Target: (2Fe-2S) ferredoxin domain-containing protein, MSGVDPRARLEAIARALSIGRAERHVFVCVPSCAKCAPPGAGERAWKHLKKRLKELGLDSPPPRWRGEPLEKLPETPAGTGRVLRTKVDCLRICEQGPIVVVYPDGTWYRGVDEQVMERIVTEHLVAGRPVEEHVFAVAPL
Starting binder: NSEREGIRILERRARELMASGISRSERIWQLLQSLAAAFERLGLSKSERRRLERAYMRLVQRIRRAQ

This is the structural model for those sequences.
């Protein structure tokens, strides 16, 4: 047994992922069903988000740190970790998808294909301007 | 051309930010704002935007290594 407190390890992982330091959290609905969007559309939007956040240096370190001792967990390079992103099976709005919400703003988007996702990244996440024609609700937390 | 103009804008901004007293993370954030502004002001093709982004990331690495 390593003797490391299991809670302390989770805390260290959270720090490496910038949980608590991120300015935005994007949730993308990628359901297993086809009710809300054409097949594969949610997955393509999700993959586009991941690629773009990495290319712009906005996401957290990659998960290659898994299994490493605490002292080997990656440091967060300057400028990274500003945006967390999570794929979810359902946000319970099962039509006119892909559905995306950005917190803490509480901006809910419909019809988020790859092109709309690109606009969310550059206009909303970087420039602070929601993509208004795709917004259907605003409910900040 | 518009790509060259975008690169000049980013390089000038990076020099200004390197001389500023703000943190490296804030320098990078402000440089990213300049990239976004260049996308809106300049008529860049898709390939030109990606090349400008790569120039942006090279400047980010310079900022990360500075001081």
């Amino acid at each position: 047994m390593s003797g490391v407190d299991p809670r302390a390890r989770l805390e260290a992982i959270a720090r490496a992922l910038s949980i608590g330091r991120a300015e935005r959290h994007v949730f993308v609905c990628v359901p297993s069903c086809a009710k809300c969007a054409p097949p594969g559309a949610g997955e393509r939007a999700w993959k586009h988000l991941k690629k773009r956040l990495k290319e712009l240096g906005l996401d957290s370190p990659p998960p290659r740190w898994r299994g490493e001792p605490l002292e080997k967990l990656p440091e967060t390079p300057a400028g990274t970790g500003r945006v967390l992103r999570t794929k979810v099976d359902c946000l319970r709005i099962c039509e006119q998808g892909p559905i995306v919400v950005v917190y803490p703003d509480g901006t809910w988007y419909r019809g988020v294909d790859e092109q709309v996702m690109e606009r969310i990244v550059t206009e909303h996440l970087v420039a602070g301007r929601p993509v208004e024609e795709h917004v259907f609700a605003v409910a900040p937390l | 051309n518009s790509e060259r103009e975008g690169i000049r804008i980013l390089e000038r901004r990076a020099r200004e930010l390197m001389a500023s007293g703000i943190s490296r993370s804030e320098r990078i954030w402000q440089l990213l704002q300049s990239l976004a502004a260049a996308f809106e002001r300049l008529g860049l093709s898709k390939s030109e935007r990606r090349r400008l982004e790569r120039a942006y990331m090279r400047l980010v690495q310079r900022i990360r290594r500075a001081q």

Everything that follows is prediction, not measurement: a model computes the structures, and its own judgement of each interface stands in for binding.

## Glu53 to lysine

Q: Suppose E53K were introduced into the binder. What would happen to its binding?

A: It would probably weaken a great deal, so the working design stays as it is. Glu53 sits on the binder's third helix, where it forms a salt bridge with the target's Arg52 and packs against the target's Leu56, despite having the target's Glu55 and Glu118 nearby. With lysine, the model finds no placement it trusts. A likely reason is charge: lysine would meet Arg52 with a like charge instead of an opposite one.

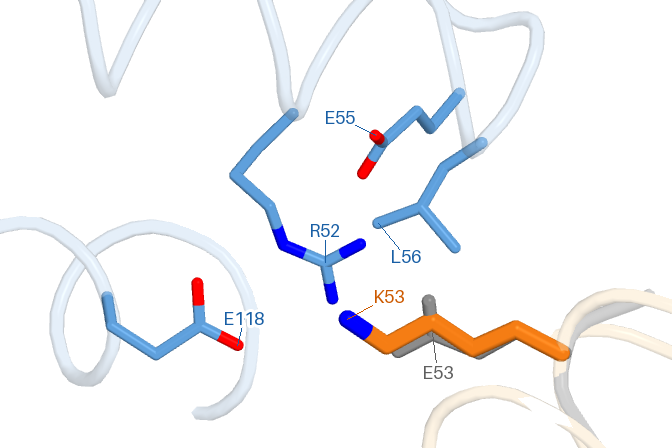
Close-up of E53K laid onto the earlier design's pose, with the old side chain gray, the new one orange, and the target's Arg52, Glu55, Leu56 and Glu118 blue. These views use one predicted model apiece and draw its polar contacts as dashes; the discussion ignores those that don't recur across predictions.

## Leu32 to lysine, Arg64 to isoleucine

Q: Would the L32K, R64I mutant bind the target better or worse than the working design?

A: Much worse, by prediction, and neither swap is kept. Leu32, on helix 2, packs against the target's Leu58 and Val126. Arg64, on helix 3, lies against the target's Pro77, and its side chain hydrogen-bonds to the backbone of Ala78. The mutant has no reliable modelled pose. Lysine's charge probably suits a greasy pocket poorly, and isoleucine cannot make arginine's hydrogen bond, but the pair cannot be separated here.

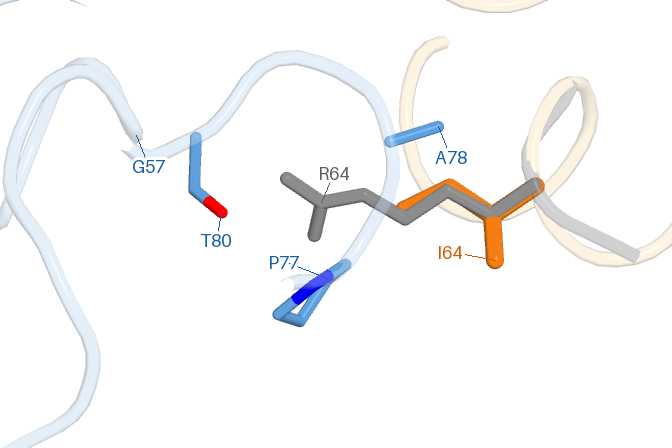
Close-up of R64I laid onto the earlier design's pose, with the target's Gly57, Pro77, Ala78 and Thr80.

## Gly6 to alanine, Leu32 to tyrosine, Arg50 to lysine

Q: Is binding impaired by G6A, L32Y and R50K together?

A: Yes, badly impaired in the prediction; the working design is unchanged. The binder now adopts a different pose. Tyr32 packs against the target's Glu123 and Ala127 rather than Leu58 and Val126. Lys50 loses Arg50's proximity to the target's Arg52, while residue 6 touches nothing steadily before or after. Tyrosine's bulk may not fit where leucine did, though three swaps at once leave the cause open.

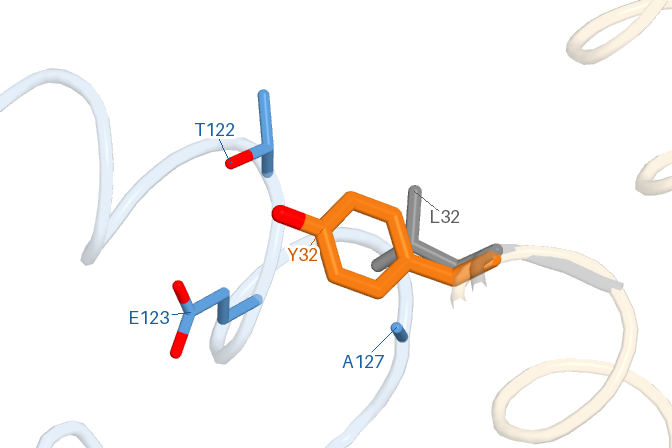
Close-up of L32Y with the old binder laid onto the new pose, showing the target's Thr122, Glu123 and Ala127.

## Ser25 to alanine, Glu26 to asparagine

Q: Suppose S25A and E26N were introduced into the binder. What would happen to its binding?

A: It would probably weaken, and the working design keeps Ser25 and Glu26. Both residues sit on helix 2. Ser25's side chain hydrogen-bonds to the backbone of the target's Gly79; alanine cannot, though residue 25's own backbone still bonds to the target's Arg82. Asn26 gains a hydrogen bond to Arg82, where Glu26 made only slight contact. Elsewhere, Gln33 loses its bond to the backbone of Val126 and Glu53 its packing on Leu56. The lost polar contacts plausibly outweigh the new one.

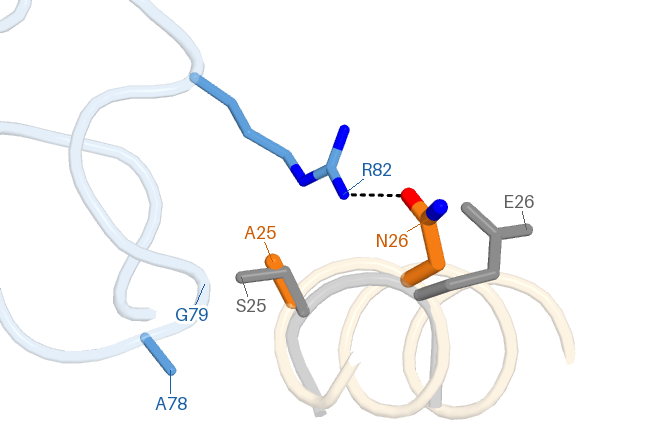
Close-up of S25A and E26N, with the target's Ala78, Gly79 and Arg82.

## Ile28 to glutamine, Trp29 to phenylalanine, Gln33 to tyrosine

Q: Would the I28Q, W29F, Q33Y mutant bind the target better or worse than the working design?

A: Much worse, the model predicts, so all three swaps are dropped. These helix 2 residues all face the target: Ile28 packs on Ala78 and Gly79, Trp29 on Arg82 and Val126, and Gln33's side chain hydrogen-bonds to the backbone of Val126. The triple mutant yields no dependable pose. Putting polar glutamine where greasy isoleucine sat may contribute, but no single swap can be blamed.

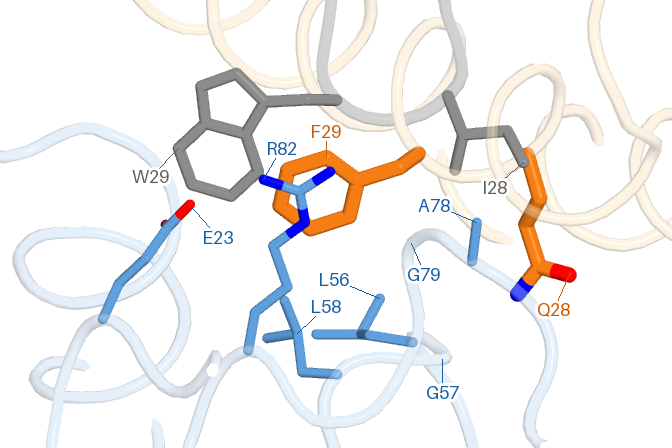
Close-up of W29F and I28Q, with the target's Glu23, Leu56, Gly57, Leu58, Ala78, Gly79 and Arg82.

## Ala36 to histidine

Q: Is binding impaired by A36H?

A: Not at all; it is predicted to be enhanced, and His36 joins the working design. Ala36, on helix 2, only grazes the target's Thr122 and Val126. Histidine packs firmly on both, reaches Ala127 as well, and hydrogen-bonds to Arg129. The simplest inference is size plus polarity: a larger side chain fills space that alanine leaves open, and its ring can also hydrogen-bond. There is a cost, since the binder's Met57 gives up its packing on the target's Leu56.

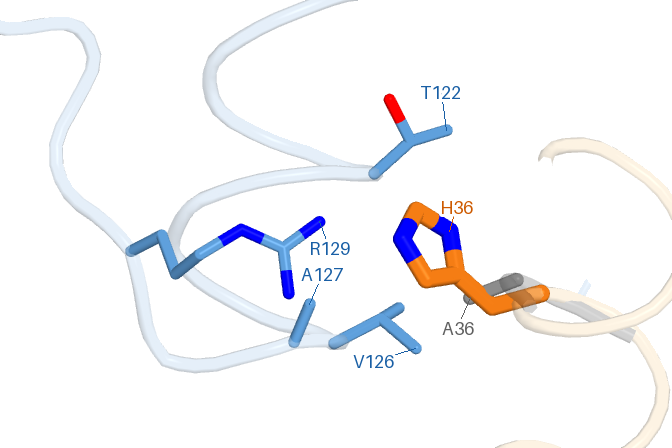
Close-up of A36H, with the target's Thr122, Val126, Ala127 and Arg129.

## Ser47 to alanine

Q: Suppose S47A were introduced into the binder. What would happen to its binding?

A: Probably little change at all, and the working design keeps Ser47. This residue, on helix 3, has no lasting contact with the target, and neither does its alanine replacement. A small swap away from the interface would be expected to matter little.

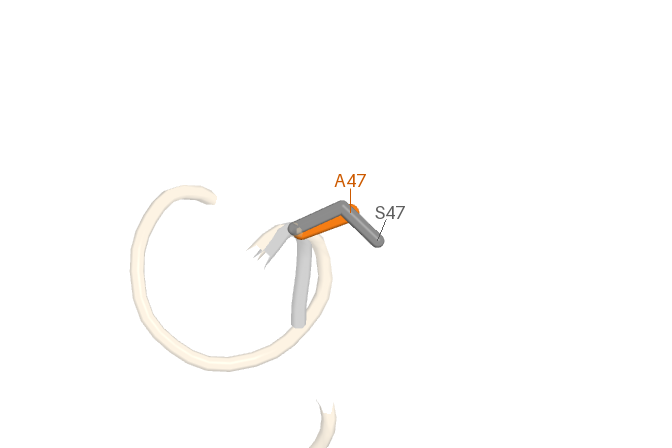
Close-up of S47A, where no target residue is close enough to be drawn.

## Glu40 to asparagine, Arg64 to tyrosine

Q: Would the E40N, R64Y mutant bind the target better or worse than the working design?

A: Much worse, by prediction; both original residues remain. Glu40, on helix 2, forms a salt bridge with the target's Arg129, and Arg64 packs on Pro77 while bonding to the backbone of Ala78. The mutant's modelled pose is too uncertain to read. Asparagine has no charge with which to hold Arg129, a plausible part of the loss, but the effect of tyrosine is not isolated.

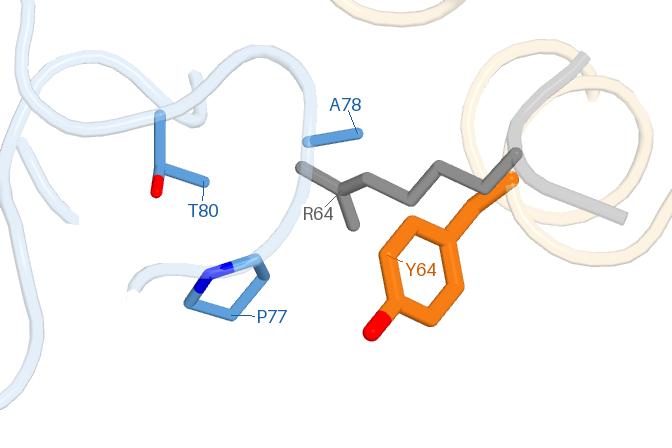
Close-up of R64Y, with the target's Pro77, Ala78 and Thr80.

## Arg24 to tyrosine, Glu40 to asparagine

Q: Is binding impaired by R24Y and E40N together?

A: Yes, severely, according to the model, and the working design stands. Arg24, on helix 2, makes only a glancing contact with the target's Ala78, whereas Glu40 holds the salt bridge to Arg129. No trustworthy pose emerges. Losing Glu40's charge again offers a reasonable explanation, yet Tyr24 could also be at fault.

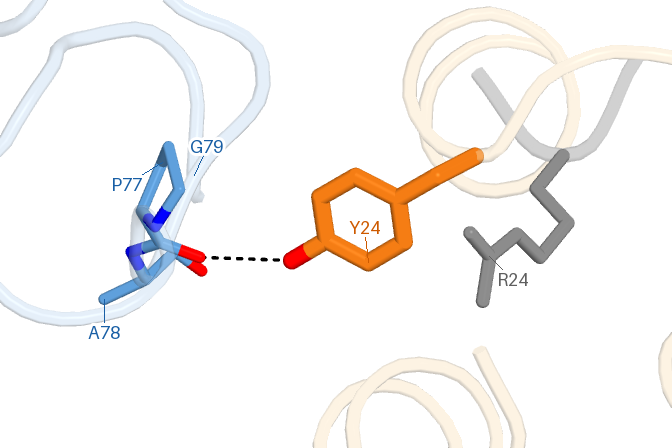
Close-up of R24Y, with the target's Pro77, Ala78 and Gly79.

## Ser25 to aspartate, Gln33 to leucine, Glu53 to isoleucine

Q: Suppose S25D, Q33L and E53I were introduced into the binder. What would happen to its binding?

A: It would likely weaken greatly, so none is carried forward. Three polar contacts are at stake: Ser25 with the backbone of Gly79, Gln33 with the backbone of Val126, and Glu53 with the side chain of Arg52. The model cannot place the mutant with confidence. Leucine and isoleucine cannot replace the hydrogen bond or the salt bridge, which may explain much of the drop; the part played by Asp25 is unknown.

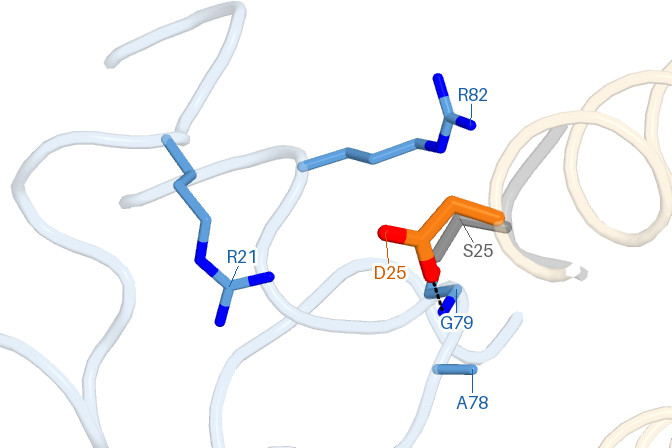
Close-up of S25D, with the target's Arg21, Ala78, Gly79 and Arg82.

## Ser25 to glutamate, Ala38 to isoleucine

Q: Would the S25E, A38I mutant bind the target better or worse than the working design?

A: Better, the model predicts, and both swaps are carried forward. Glu25 keeps the side-chain bond to the backbone of Gly79 and its own backbone bond to Arg82, and adds packing on Ala78. Residue 38, also on helix 2, has no steady target contact either way. Glutamate's extra length over serine probably helps, though Ile38 cannot be ruled out as a contributor.

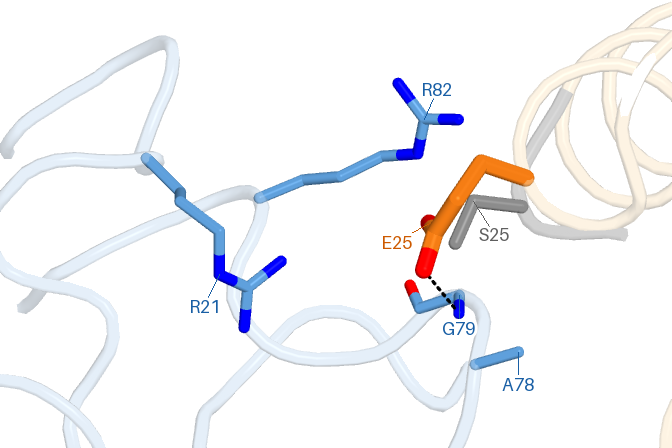
Close-up of S25E, with the target's Arg21, Ala78, Gly79 and Arg82.

## Glu25 to lysine, Ile28 to valine

Q: Is binding impaired by E25K and I28V together?

A: Yes, heavily, in the prediction; Glu25 and Ile28 stay. Lys25 packs on Gly79 and Arg82 and keeps the backbone bond to Arg82, but loses the side-chain bond to Gly79 and the packing on Ala78. It also sits near the target's Arg21, a like charge. Val28 still meets Gly79 but not Ala78. New contacts from the binder's Glu26 and Tyr56 do not rescue the mutant. Positive charge beside arginines is a likely problem, with the smaller Val28 a possible second.

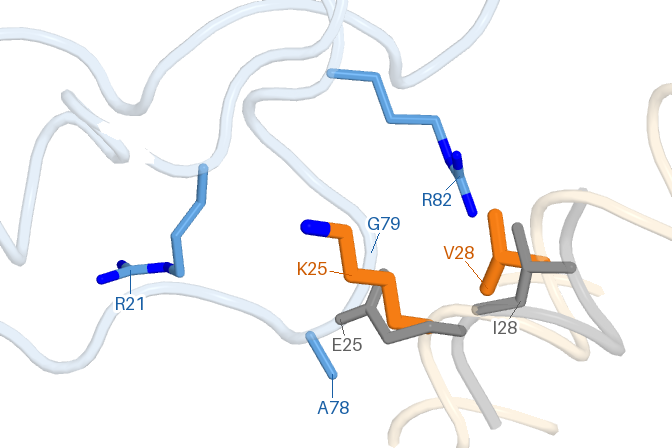
Close-up of E25K and I28V, with the target's Arg21, Ala78, Gly79 and Arg82.

## Phe39 to lysine, Ala55 to arginine

Q: Suppose F39K and A55R were introduced into the binder. What would happen to its binding?

A: Probably little change at all, so the working design retains Phe39 and Ala55. Phe39, on helix 2, has no steady target contact; Lys39 comes near the target's Arg52, a like charge. Residue 55, on helix 3, touches nothing lasting in either form. Any repulsion at Arg52 is apparently mild, or offset by something the contacts do not show.

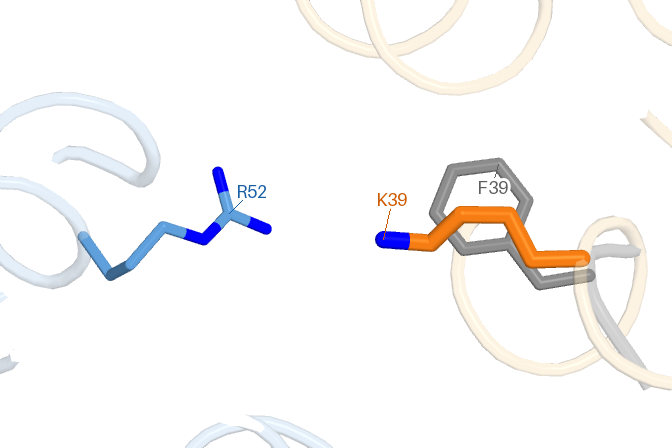
Close-up of F39K in the mutant that also carries A55R, with the target's Arg52.

## Arg24 to alanine, Phe39 to lysine, Ser47 to alanine

Q: Would the R24A, F39K, S47A mutant bind the target better or worse than the working design?

A: Better, by prediction, and all three swaps enter the working design. The contacts do not clearly say why. Ala24 grazes Ala78 just as Arg24 did, Lys39 again lies near Arg52, and Ala47 touches nothing. Elsewhere, Arg64 gains packing on Ala78 while Trp29 loses Val126. S47A alone made little difference earlier, and F39K made little beside A55R, but R24A has not been tested by itself, so the credit stays shared.

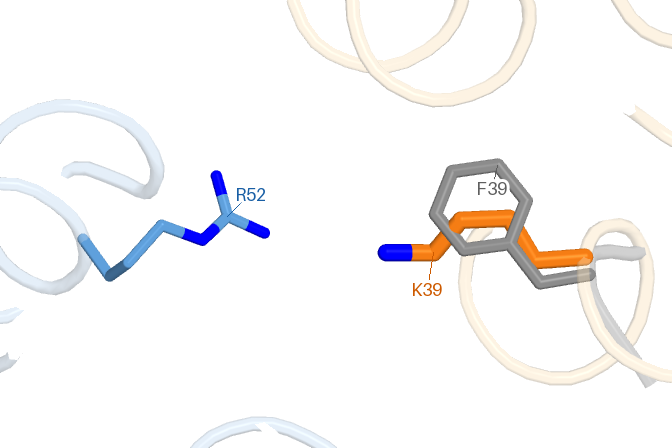
Close-up of F39K in the mutant that also carries R24A and S47A, with the target's Arg52.

## Ala24 to glycine, Leu32 to isoleucine, Arg50 to tyrosine

Q: Is binding impaired by A24G, L32I and R50Y together?

A: Yes, strongly, the model expects, and the working design is untouched. By now Arg50, on helix 3, forms a salt bridge with the target's Glu118 and packs on Arg52 despite the like charge. Leu32 packs on Val126, and Ala24 only skims Ala78. The mutant has no pose worth trusting. Tyrosine cannot supply Arg50's positive charge to Glu118, a plausible factor among three.

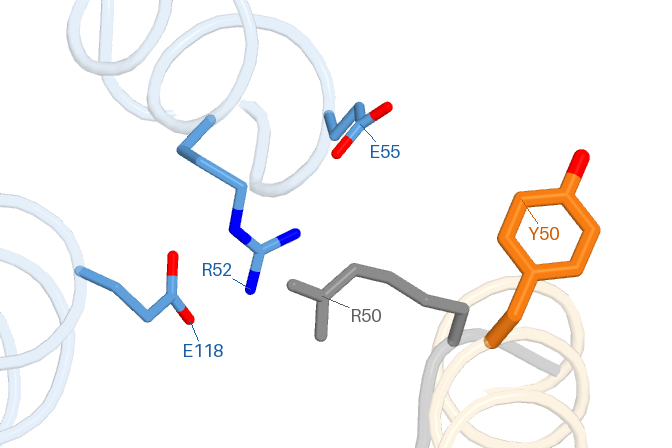
Close-up of R50Y laid onto the earlier design's pose, with the target's Arg52, Glu55 and Glu118.

## Ala24 to glutamate, Lys39 to arginine, Arg50 to leucine

Q: Suppose A24E, K39R and R50L were introduced into the binder. What would happen to its binding?

A: It would probably weaken sharply, and all three swaps are set aside. There are gains: Glu24 packs on Ala78, and Arg39 forms a salt bridge with Glu118 while staying near Arg52. But Leu50 makes no steady contact, ending Arg50's salt bridge to Glu118, and Met57 loses its packing on the target's Leu56 and Gly57. Loss of Arg50's charge is a fair suspect, although the swaps remain entangled.

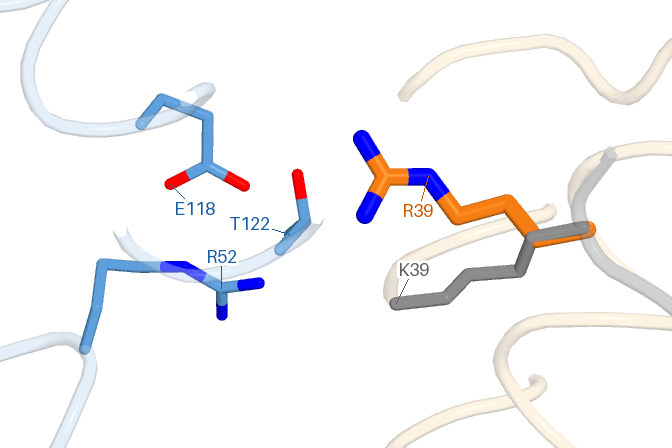
Close-up of K39R, with the target's Arg52, Glu118 and Thr122.

## Gln33 to lysine, Leu35 to phenylalanine, Arg64 to alanine

Q: Would the Q33K, L35F, R64A mutant bind the target better or worse than the working design?

A: Much worse, in the model's view, so the three original residues stay. Gln33 bonds to the backbone of Val126, Leu35 lightly brushes the target's Leu56, and Arg64 packs on Pro77 and Ala78 while bonding to Ala78's backbone. No reliable pose replaces these contacts. Alanine is too small and nonpolar to do Arg64's work, which may account for part of the loss.

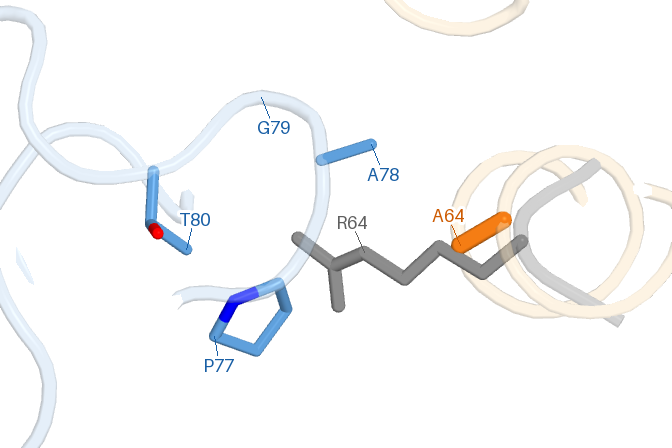
Close-up of R64A laid onto the earlier design's pose, with the target's Pro77, Ala78, Gly79 and Thr80.

## Gln33 to asparagine, Glu53 to phenylalanine

Q: Is binding impaired by Q33N and E53F together?

A: Yes, very much so by prediction, and neither swap is adopted. Gln33 bonds to the backbone of Val126; Glu53 pairs with Arg52 and packs on Leu56. The mutant's pose cannot be resolved with confidence. Phenylalanine could be greasy enough for Leu56 but has no charge for Arg52, a probable weakness. Asparagine is shorter than glutamine and may fall short, but that is not isolated.

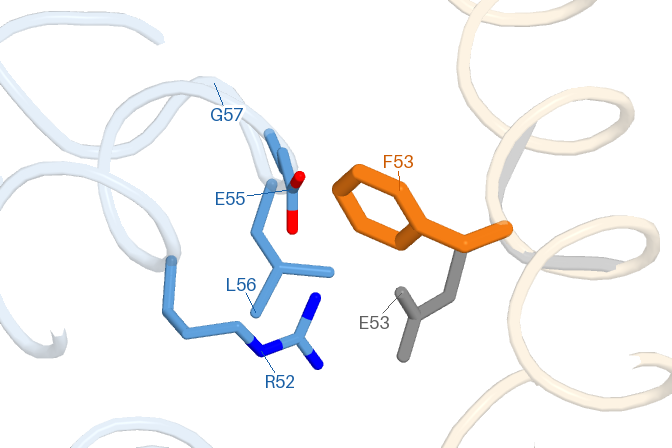
Close-up of E53F laid onto the earlier design's pose, with the target's Arg52, Glu55, Leu56 and Gly57.

## Leu35 to lysine

Q: Suppose L35K were introduced into the binder. What would happen to its binding?

A: It would likely weaken dramatically, and Leu35 stays. This is a single swap, so the predicted loss belongs to it, yet Leu35, on helix 2, has only a faint contact with the target's Leu56. That contact hardly explains so large a drop. Lysine's charge may be unwelcome in greasy surroundings, but the contacts alone do not settle it.

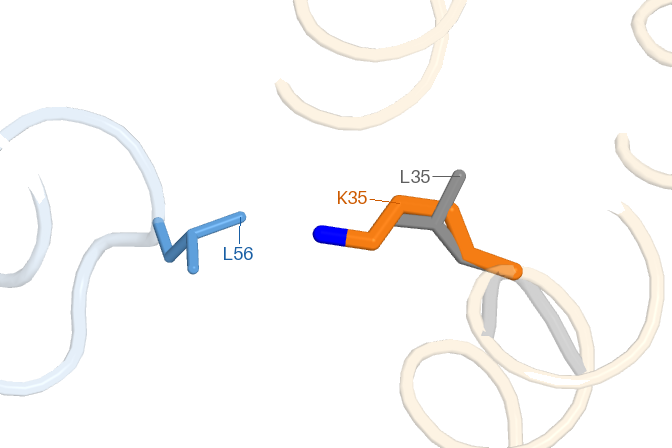
Close-up of L35K laid onto the earlier design's pose, with the target's Leu56.

## The design that results

The best design overall is the one carrying R24A, S25E, A36H, A38I, F39K and S47A. It is predicted to bind far better than the starting binder, with a confidently modelled interface.

Final binder: NSEREGIRILERRARELMASGISAEERIWQLLQSLHAIKERLGLSKAERRRLERAYMRLVQRIRRAQ

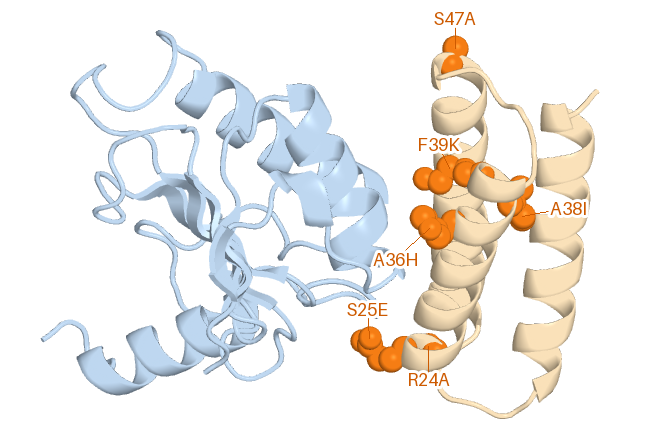
The whole final complex, with the target pale blue, the binder pale orange, and the side chains that differ from the start shown as orange spheres.

## What this target wants from a binder

The predictions favor a binder whose second and third helices match the target's charges and fill its greasy patches. At position 53 they favor glutamate, facing Arg52: lysine alone is costly, and isoleucine and phenylalanine appear only in losing combinations. Glu40, facing Arg129, and Arg50, facing Glu118, also look worth keeping, though their replacements were never tested alone.

Position 36 wants a side chain large enough to pack on Val126 and Ala127 and able to hydrogen-bond to Arg129; histidine does this, and is the clearest single gain. Position 25 seems to suit glutamate, beside Gly79 and Arg82, while lysine there is doubtful. Gln33 and Arg64 hold backbone bonds to Val126 and Ala78, and every mutant that replaces either is predicted to do much worse, always with other swaps present.

Greasy side chains belong at 28, 29 and 32, against Ala78, Arg82 and Val126, with the same caution about combined swaps. Leu35 should not become lysine, even though its target contact is slight. Positions 39 and 47 appear more tolerant. Above all, the predictions advise against placing positive charge opposite Arg52, as E53K does, or giving up an established salt bridge without replacing what it did.